User: What is the target, and where is its site?

Reply: It is a bacterial polymerase beta nucleotidyltransferase domain-containing protein. The site spans strands, helices and adjoining loops.

User: The target sequence is MKDLISFFRRRRKIAAVYLFGSTATGRDHRGSDLDLAIVSKKRLSESERLALETELSSLLQRDVDLIVFGQATPLLQHQILKYGRLICENDPEERIRQEVQARTEYLDTRYLFREIPG

The starting antibody Fv is VH: EVQLVESGGGVVQPGRSLRLSCAASGFPFASYRMHWVRQAPGRGLEWVAVINKVATKTHYVDSVKGRFTISRDNSKNTLYLQMNSLRAEDTAVYFCASYRKPFLELTAYWGQGTLVTVSS VL: DIQMTQSPSSLSASVGDRVTITCRASQSIGNDLNWYQQKPGKAPNLLIFAASGLESGVPSRFSGSGSGTEFTLTISSLQPEDFAAYYCLQDYNYPWTFGQGTRLEIK

Structure prediction before any mutation:
Amino acid sequence: MKDLISFFRRRRKIAAVYLFGSTATGRDHRGSDLDLAIVSKKRLSESERLALETELSSLLQRDVDLIVFGQATPLLQHQILKYGRLICENDPEERIRQEVQARTEYLDTRYLFREIPG
Amino acid sequence: EVQLVESGGGVVQPGRSLRLSCAASGFPFASYRMHWVRQAPGRGLEWVAVINKVATKTHYVDSVKGRFTISRDNSKNTLYLQMNSLRAEDTAVYFCASYRKPFLELTAYWGQGTLVTVSS
Amino acid sequence: DIQMTQSPSSLSASVGDRVTITCRASQSIGNDLNWYQQKPGKAPNLLIFAASGLESGVPSRFSGSGSGTEFTLTISSLQPEDFAAYYCLQDYNYPWTFGQGTRLEIK
């Protein structure tokens, strides 16, 4: 955990990091050790995302599944905000901006998802 | 172009060993969990084993635990299956496979398989 | 271990028919269910992931539905190239398990 936070604090283009998924919800049977969502000031290409994910996995000696928050679906963004835990924040203003955008987009489309009633 | 090419199959007697290899290219191998899946002739698919990206966790189907060892060398983009104490019921085509799930949109990759025949 | 029961085990249908194949899990697996097509002598190909997600390059006549314990693969208008075996796979828990398969024959 300390190494993870240090890794991201040096990366000023990453506004925030959420820990979510099976680690955050206690469902470790899914195979990955850590599910991370990064709030990035810039879009990442798939190769950039995979390179970062691989570097983190090697650093931590644990499988990391990394997603870019702003590039995820509204449903996944909602799940990260609902179940995720903020573990690093380099730029609170950018994190809040993207969070507000995601919540607004989810509310606009939530009637399309089966989770909305529950 | 993504390729997974299995090798190392052959005919062996029960109790003997074989080592399978799967050479990967066309995708970032070190970023993918890797699996072995087998199919006995005329039968259905059976998942055999998985190894995580950093080679620190493995899982096996019960029938091969203690006999098979999955491993990988990310510097060579190669997956391995060491098969010891082979039995007749291990006779199958062995596929290596990779995919990512379910928070990521990824194409599943499969090799074409290598045949292992265990017979007297 | 999670058992996957697939039905029917075989089926014959005509080009243009709507075909459904079902897969039942011995416990709830959410939407952690994938569908594969395998042609004779070939490796399996992924059709559907997460119960209903269509894999890239797969024709839109294929669709998946279901959650929890019961899942369905539908081919809306059967084509001659759809002659194959079909398998469901649960990836909710290790060991991962396939259904027994469905052999689809085209008349």

How should I read the results?

Reply: All structures and binding effects here are predictions, not experimental findings. Numbering is sequential along each chain. Antibody residues carry VH or VL; all others belong to the target.

User: What about VH histidine in place of Ala30, glutamine in place of Thr56 and lysine in place of Arg100, with VL valine in place of Tyr94?

Reply: The starting Fv has no reliable placement, so its contacts are unknown. This candidate scores below it and is equally hard to place, leaving the cause unclear.

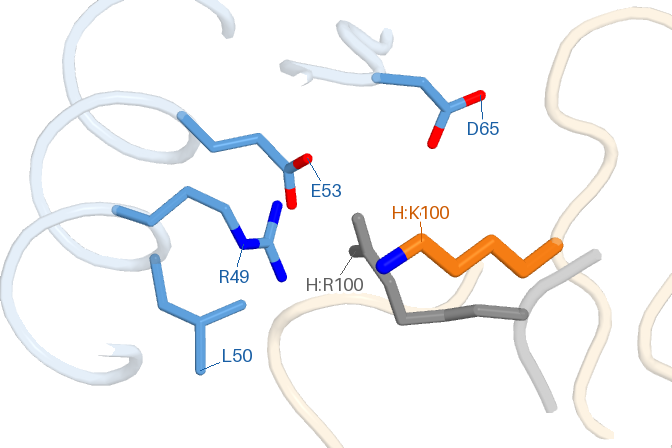
VH lysine in place of Arg100 near target Glu53 and Asp65, with old side chains gray, new ones orange and target residues blue. The close-ups each come from a single predicted structure, whose polar contacts are dashed; the discussion ignores those that don't recur across predictions.

User: And VH leucine in place of Lys53 with proline in place of Val54?

Reply: These CDR-H2 residues have no established contacts either. Predicted binding is reduced, and no dependable pose emerges to explain why.

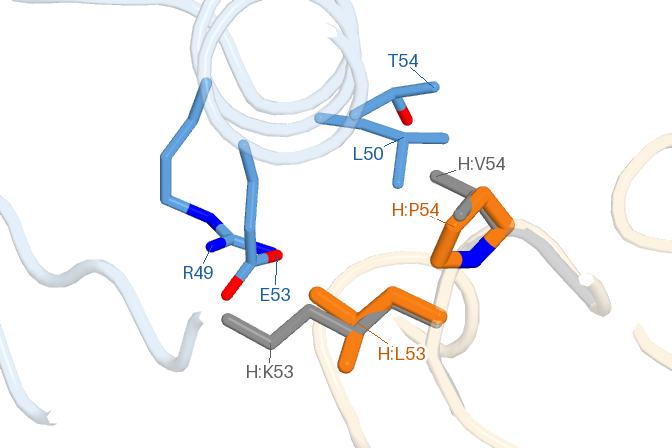
VH leucine and proline in place of Lys53 and Val54 near target Leu50 and Glu53, with the old binder overlaid on the new pose.

User: VH valine in place of Ala30 and proline in place of Ala55?

Reply: Neither alanine has a known partner. The candidate scores far above the start and becomes the parent sequence. A credible pose appears: VH Val30 rests against Leu50, while VH Pro55 makes no lasting contact. Hydrophobic packing and a stiffer CDR-H2 may both contribute.

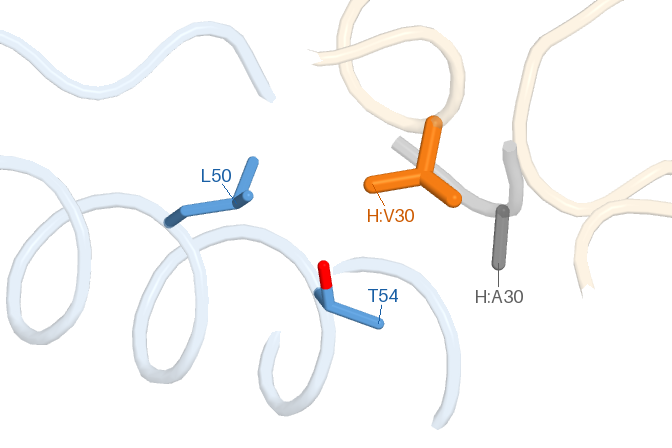
VH valine in place of Ala30 beside target Leu50 and Thr54.

User: VH valine in place of Pro28 and lysine in place of Ser31, with VL tyrosine in place of Asp32?

Reply: VH Pro28 touches Leu50, VH Ser31 hydrogen-bonds to Glu53, and VL Asp32 forms a salt bridge with Arg27. Predicted binding is sharply reduced. The pose becomes uncertain, perhaps because two polar links are disturbed together.

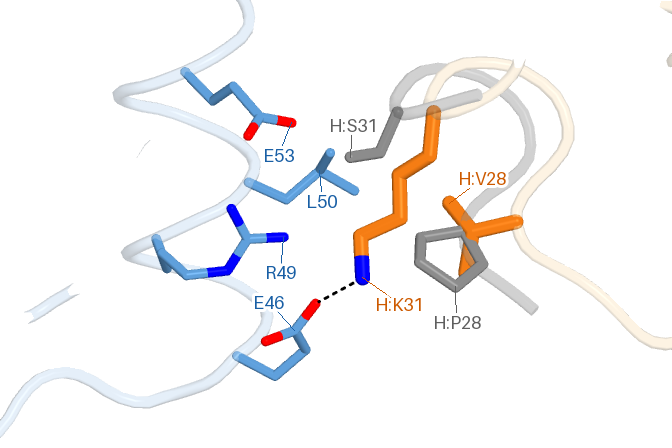
VH valine and lysine in place of Pro28 and Ser31 near target Leu50 and Glu53.

User: VH threonine in place of Ser31, alanine in place of Arg33 and lysine in place of Thr56?

Reply: VH Ser31 bonds to Glu53, and VH Thr56 touches Gln61. VH Arg33 bridges Asp33 and Asp63 and hydrogen-bonds to the Gly31 backbone. The candidate underperforms badly in silico, with no settled placement. Losing the charge that pairs with both aspartates is a plausible cause.

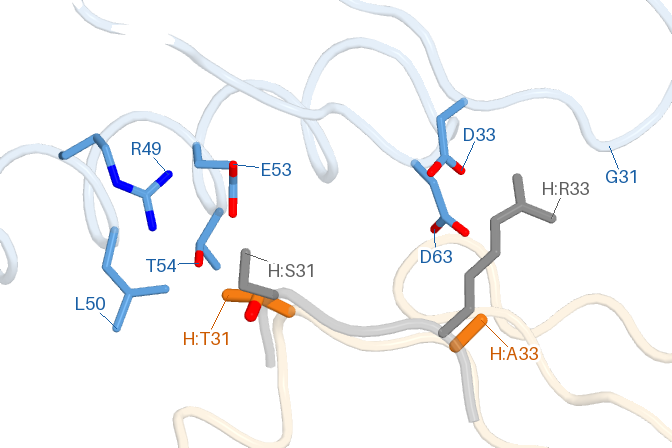
VH threonine and alanine in place of Ser31 and Arg33 near target Asp33, Glu53 and Asp63.

User: VH isoleucine in place of Val30, tyrosine in place of Arg33 and tyrosine in place of Leu104, with VL isoleucine in place of Tyr92?

Reply: VH Val30 meets Leu50, VH Arg33 holds the aspartates, VH Leu104 grazes Gln79, and VL Tyr92 hydrogen-bonds to His29. The set is computed to be strongly unfavorable. No clear pose remains; the lost salt bridges and hydrogen bonds may be responsible.

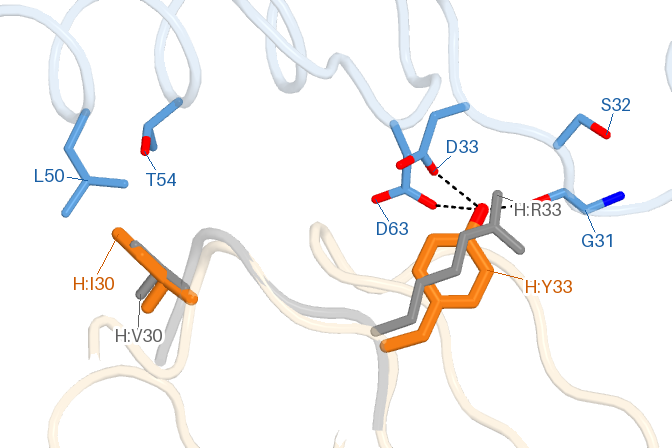
VH isoleucine and tyrosine in place of Val30 and Arg33 near target Asp33, Leu50 and Asp63.

User: VH arginine in place of Ser31, lysine in place of Arg100, aspartate in place of Pro102 and tyrosine in place of Phe103?

Reply: VH Ser31 bonds to Glu53, and VH Arg100 bridges Glu53 and Asp65. VH Pro102 lies against Asp65 and Ile67, and VH Phe103 against Phe20, Gly21, Leu76 and Gln79. This scores far below the parent sequence and cannot be placed reliably. The new aspartate might repel Asp65, and the hydroxyl may suit the greasy patch poorly.

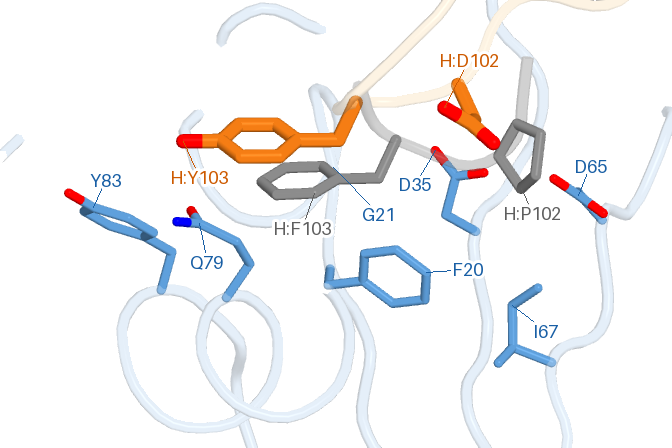
VH aspartate and tyrosine in place of Pro102 and Phe103 near target Phe20, Asp65 and Ile67.

User: VH leucine in place of Asn52 and valine in place of Pro102, with VL tryptophan in place of Tyr92?

Reply: VH Asn52 hydrogen-bonds to Asp63, VH Pro102 contacts Asp65 and Ile67, and VL Tyr92 bonds to His29. Predicted binding is improved, making this the parent sequence. VH Leu52 still touches Asp63, VH Val102 additionally reaches Phe20, and VL Trp92 only brushes His29. The VH Val54 backbone gains a hydrogen bond to Asp63, while VH Arg100 loses one to the Leu66 backbone. The added contacts may outweigh the losses.

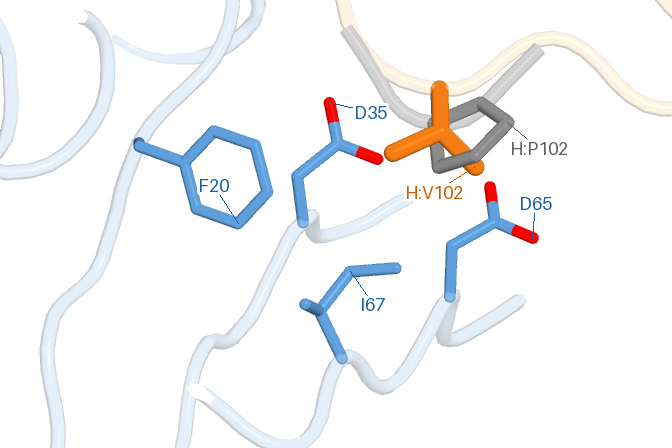
VH valine in place of Pro102 beside target Phe20, Asp65 and Ile67.

User: VH tyrosine in place of Leu52, asparagine in place of Lys57 and alanine in place of Val102, with VL threonine in place of Gly53?

Reply: VH Leu52 touches Asp63, VH Lys57 skims Gln61, VH Val102 meets Phe20, Asp65 and Ile67, and VL Gly53 has no steady partner. The candidate outperforms the parent sequence in silico and succeeds it. VH Tyr52 adds contact with Gly31, VH Ala102 keeps only Asp65, and the other two replacements change little. VH Phe103 trades Gly21 and Gln79 for Asp35, Leu36 and Asp65, so a smaller neighbor may let it settle against the strands.

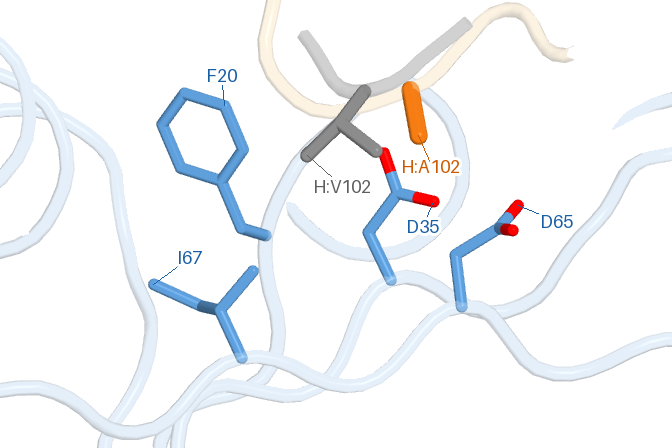
VH alanine in place of Val102 near target Phe20, Asp35 and Asp65.

User: VH alanine in place of Val54, proline in place of Ala102 and leucine in place of Phe103?

Reply: VH Val54 lies against Ser57, Gln61 and Arg62, VH Ala102 touches Asp65, and VH Phe103 fills the patch around Phe20, Ile67, Leu76 and Ile80. Predicted binding is greatly reduced, and the pose is unresolved. An earlier parent sequence accommodates this proline, so the two smaller side chains are likelier causes.

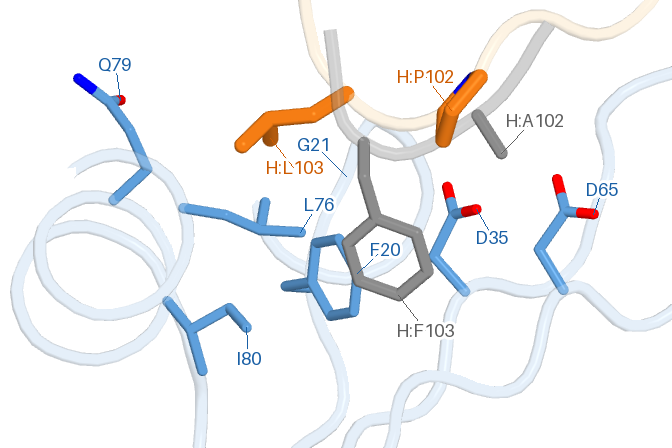
VH proline and leucine in place of Ala102 and Phe103 near target Phe20, Asp65 and Leu76.

User: VH aspartate in place of Lys53, aspartate in place of Ala102, glutamine in place of Phe103 and serine in place of Leu104?

Reply: VH Lys53 bridges Glu53 and Asp65, and VH Ala102 adjoins Asp65. VH Phe103 fills its patch, and VH Leu104 touches Phe20 and Gln79. The combination is computed to be highly unfavorable, without a trustworthy pose. It probably sets acid against acid while stripping away hydrophobic contact.

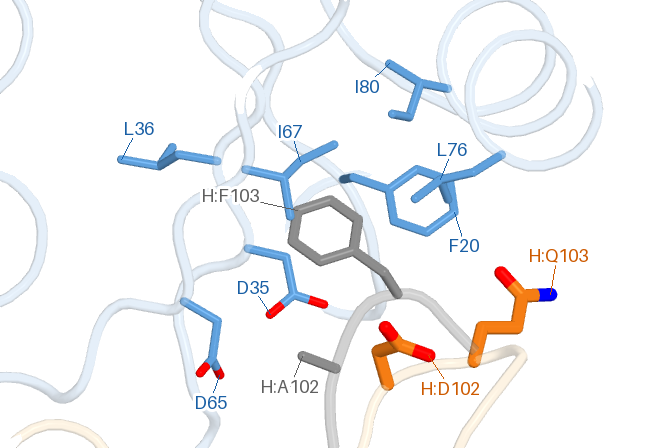
VH aspartate and glutamine in place of Ala102 and Phe103 near target Phe20 and Asp65, overlaid on the parent's pose.

User: VH tyrosine in place of Pro28 and tyrosine in place of Arg33?

Reply: VH Pro28 rests on Leu50, and VH Arg33 pairs with Asp33 and Asp63. The candidate scores far below the parent sequence, and its placement is doubtful. Tyrosine cannot form those salt bridges, though bulk near Leu50 could also matter.

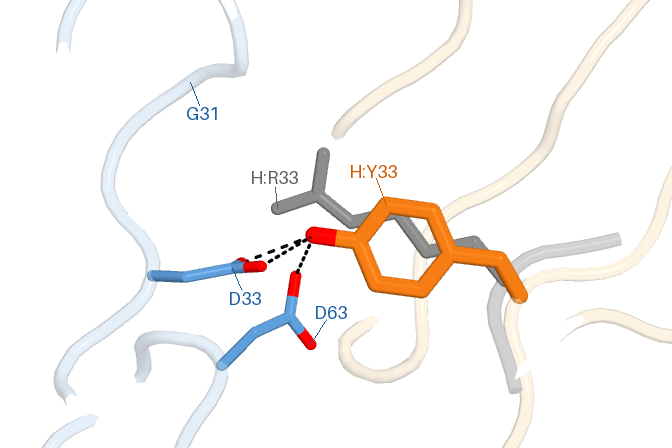
VH tyrosine in place of Arg33 near target Gly31, Asp33 and Asp63.

User: VH tyrosine in place of Ser31, asparagine in place of Arg33, glycine in place of Val54 and leucine in place of Phe103?

Reply: In order, these engage Glu53, the aspartate pair, the stretch around Gln61, and the hydrophobic patch. In silico, the candidate underperforms by a wide margin. It finds no convincing pose, plausibly because several anchors change at once.

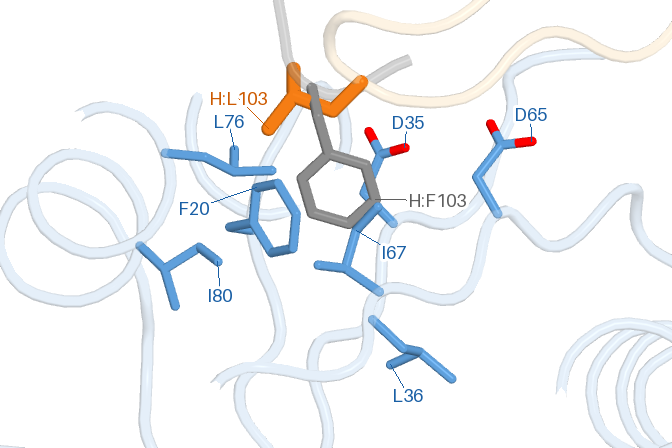
VH leucine in place of Phe103 among target Phe20, Ile67, Leu76 and Ile80.

User: VH glutamate in place of Val30, lysine in place of Arg33 and proline in place of Val54, with VL glutamate in place of Trp92?

Reply: VH Val30 now only grazes Thr54, and VL Trp92 brushes Arg27 and His29. VH Arg33 holds its aspartates, and the VH Val54 backbone bonds to Asp63. Predicted binding is steeply reduced, with no firm pose. Lysine may not reproduce arginine's bonding network, and proline has no backbone NH to donate.

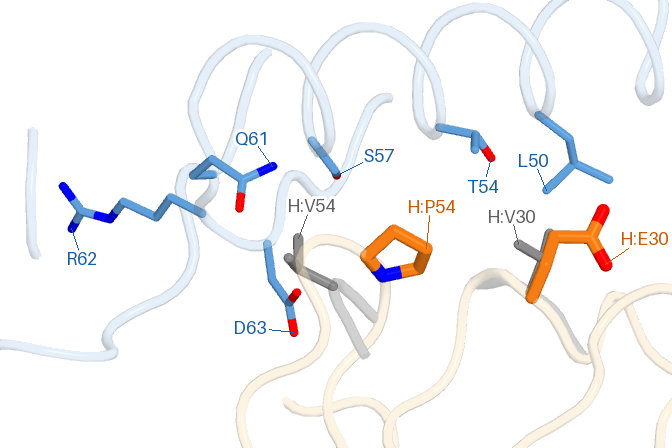
VH glutamate and proline in place of Val30 and Val54 near target Thr54 and Asp63, overlaid on the parent's pose.

User: Which design is best overall?

Reply: The one carrying VH Val30, Tyr52, Pro55, Asn57 and Ala102, with VL Thr53 and Trp92. It scores far above the start, with a moderately confident predicted interface.

Its sequence is VH: EVQLVESGGGVVQPGRSLRLSCAASGFPFVSYRMHWVRQAPGRGLEWVAVIYKVPTNTHYVDSVKGRFTISRDNSKNTLYLQMNSLRAEDTAVYFCASYRKAFLELTAYWGQGTLVTVSS VL: DIQMTQSPSSLSASVGDRVTITCRASQSIGNDLNWYQQKPGKAPNLLIFAASTLESGVPSRFSGSGSGTEFTLTISSLQPEDFAAYYCLQDWNYPWTFGQGTRLEIK

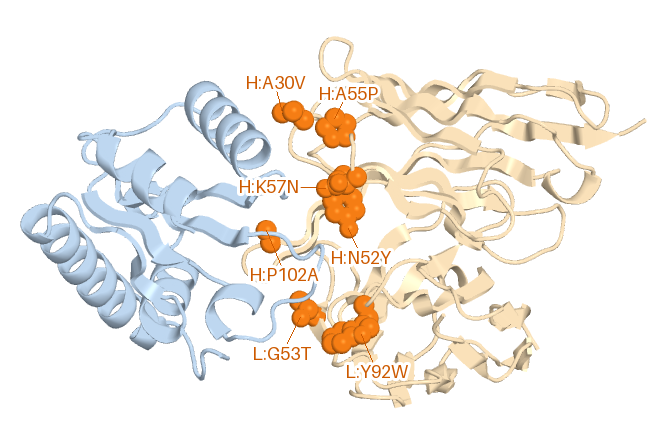
The final complex, with the target pale blue, the binder pale orange and side chains differing from the start as orange spheres.

User: What does this target want from a binder?

Reply: The predictions favor positive charge facing its acidic residues: VH Arg33 at Asp33 and Asp63, and VH Lys53 and Arg100 at Glu53 and Asp65. They also favor aromatic VH Phe103 in the hydrophobic patch, flanked by small Ala102 and nonpolar Leu104.

Around this core, VH Pro28 covers Leu50, VH Ser31 bonds to Glu53, VH Tyr52 lies against Gly31 and Asp63, and VH Val54 supplies packing and a backbone hydrogen bond.

The predictions argue against replacing VH Arg33, adding acids near Asp65, or making VH Phe103 smaller or more polar. Every candidate combines replacements, so these individual preferences remain inferences.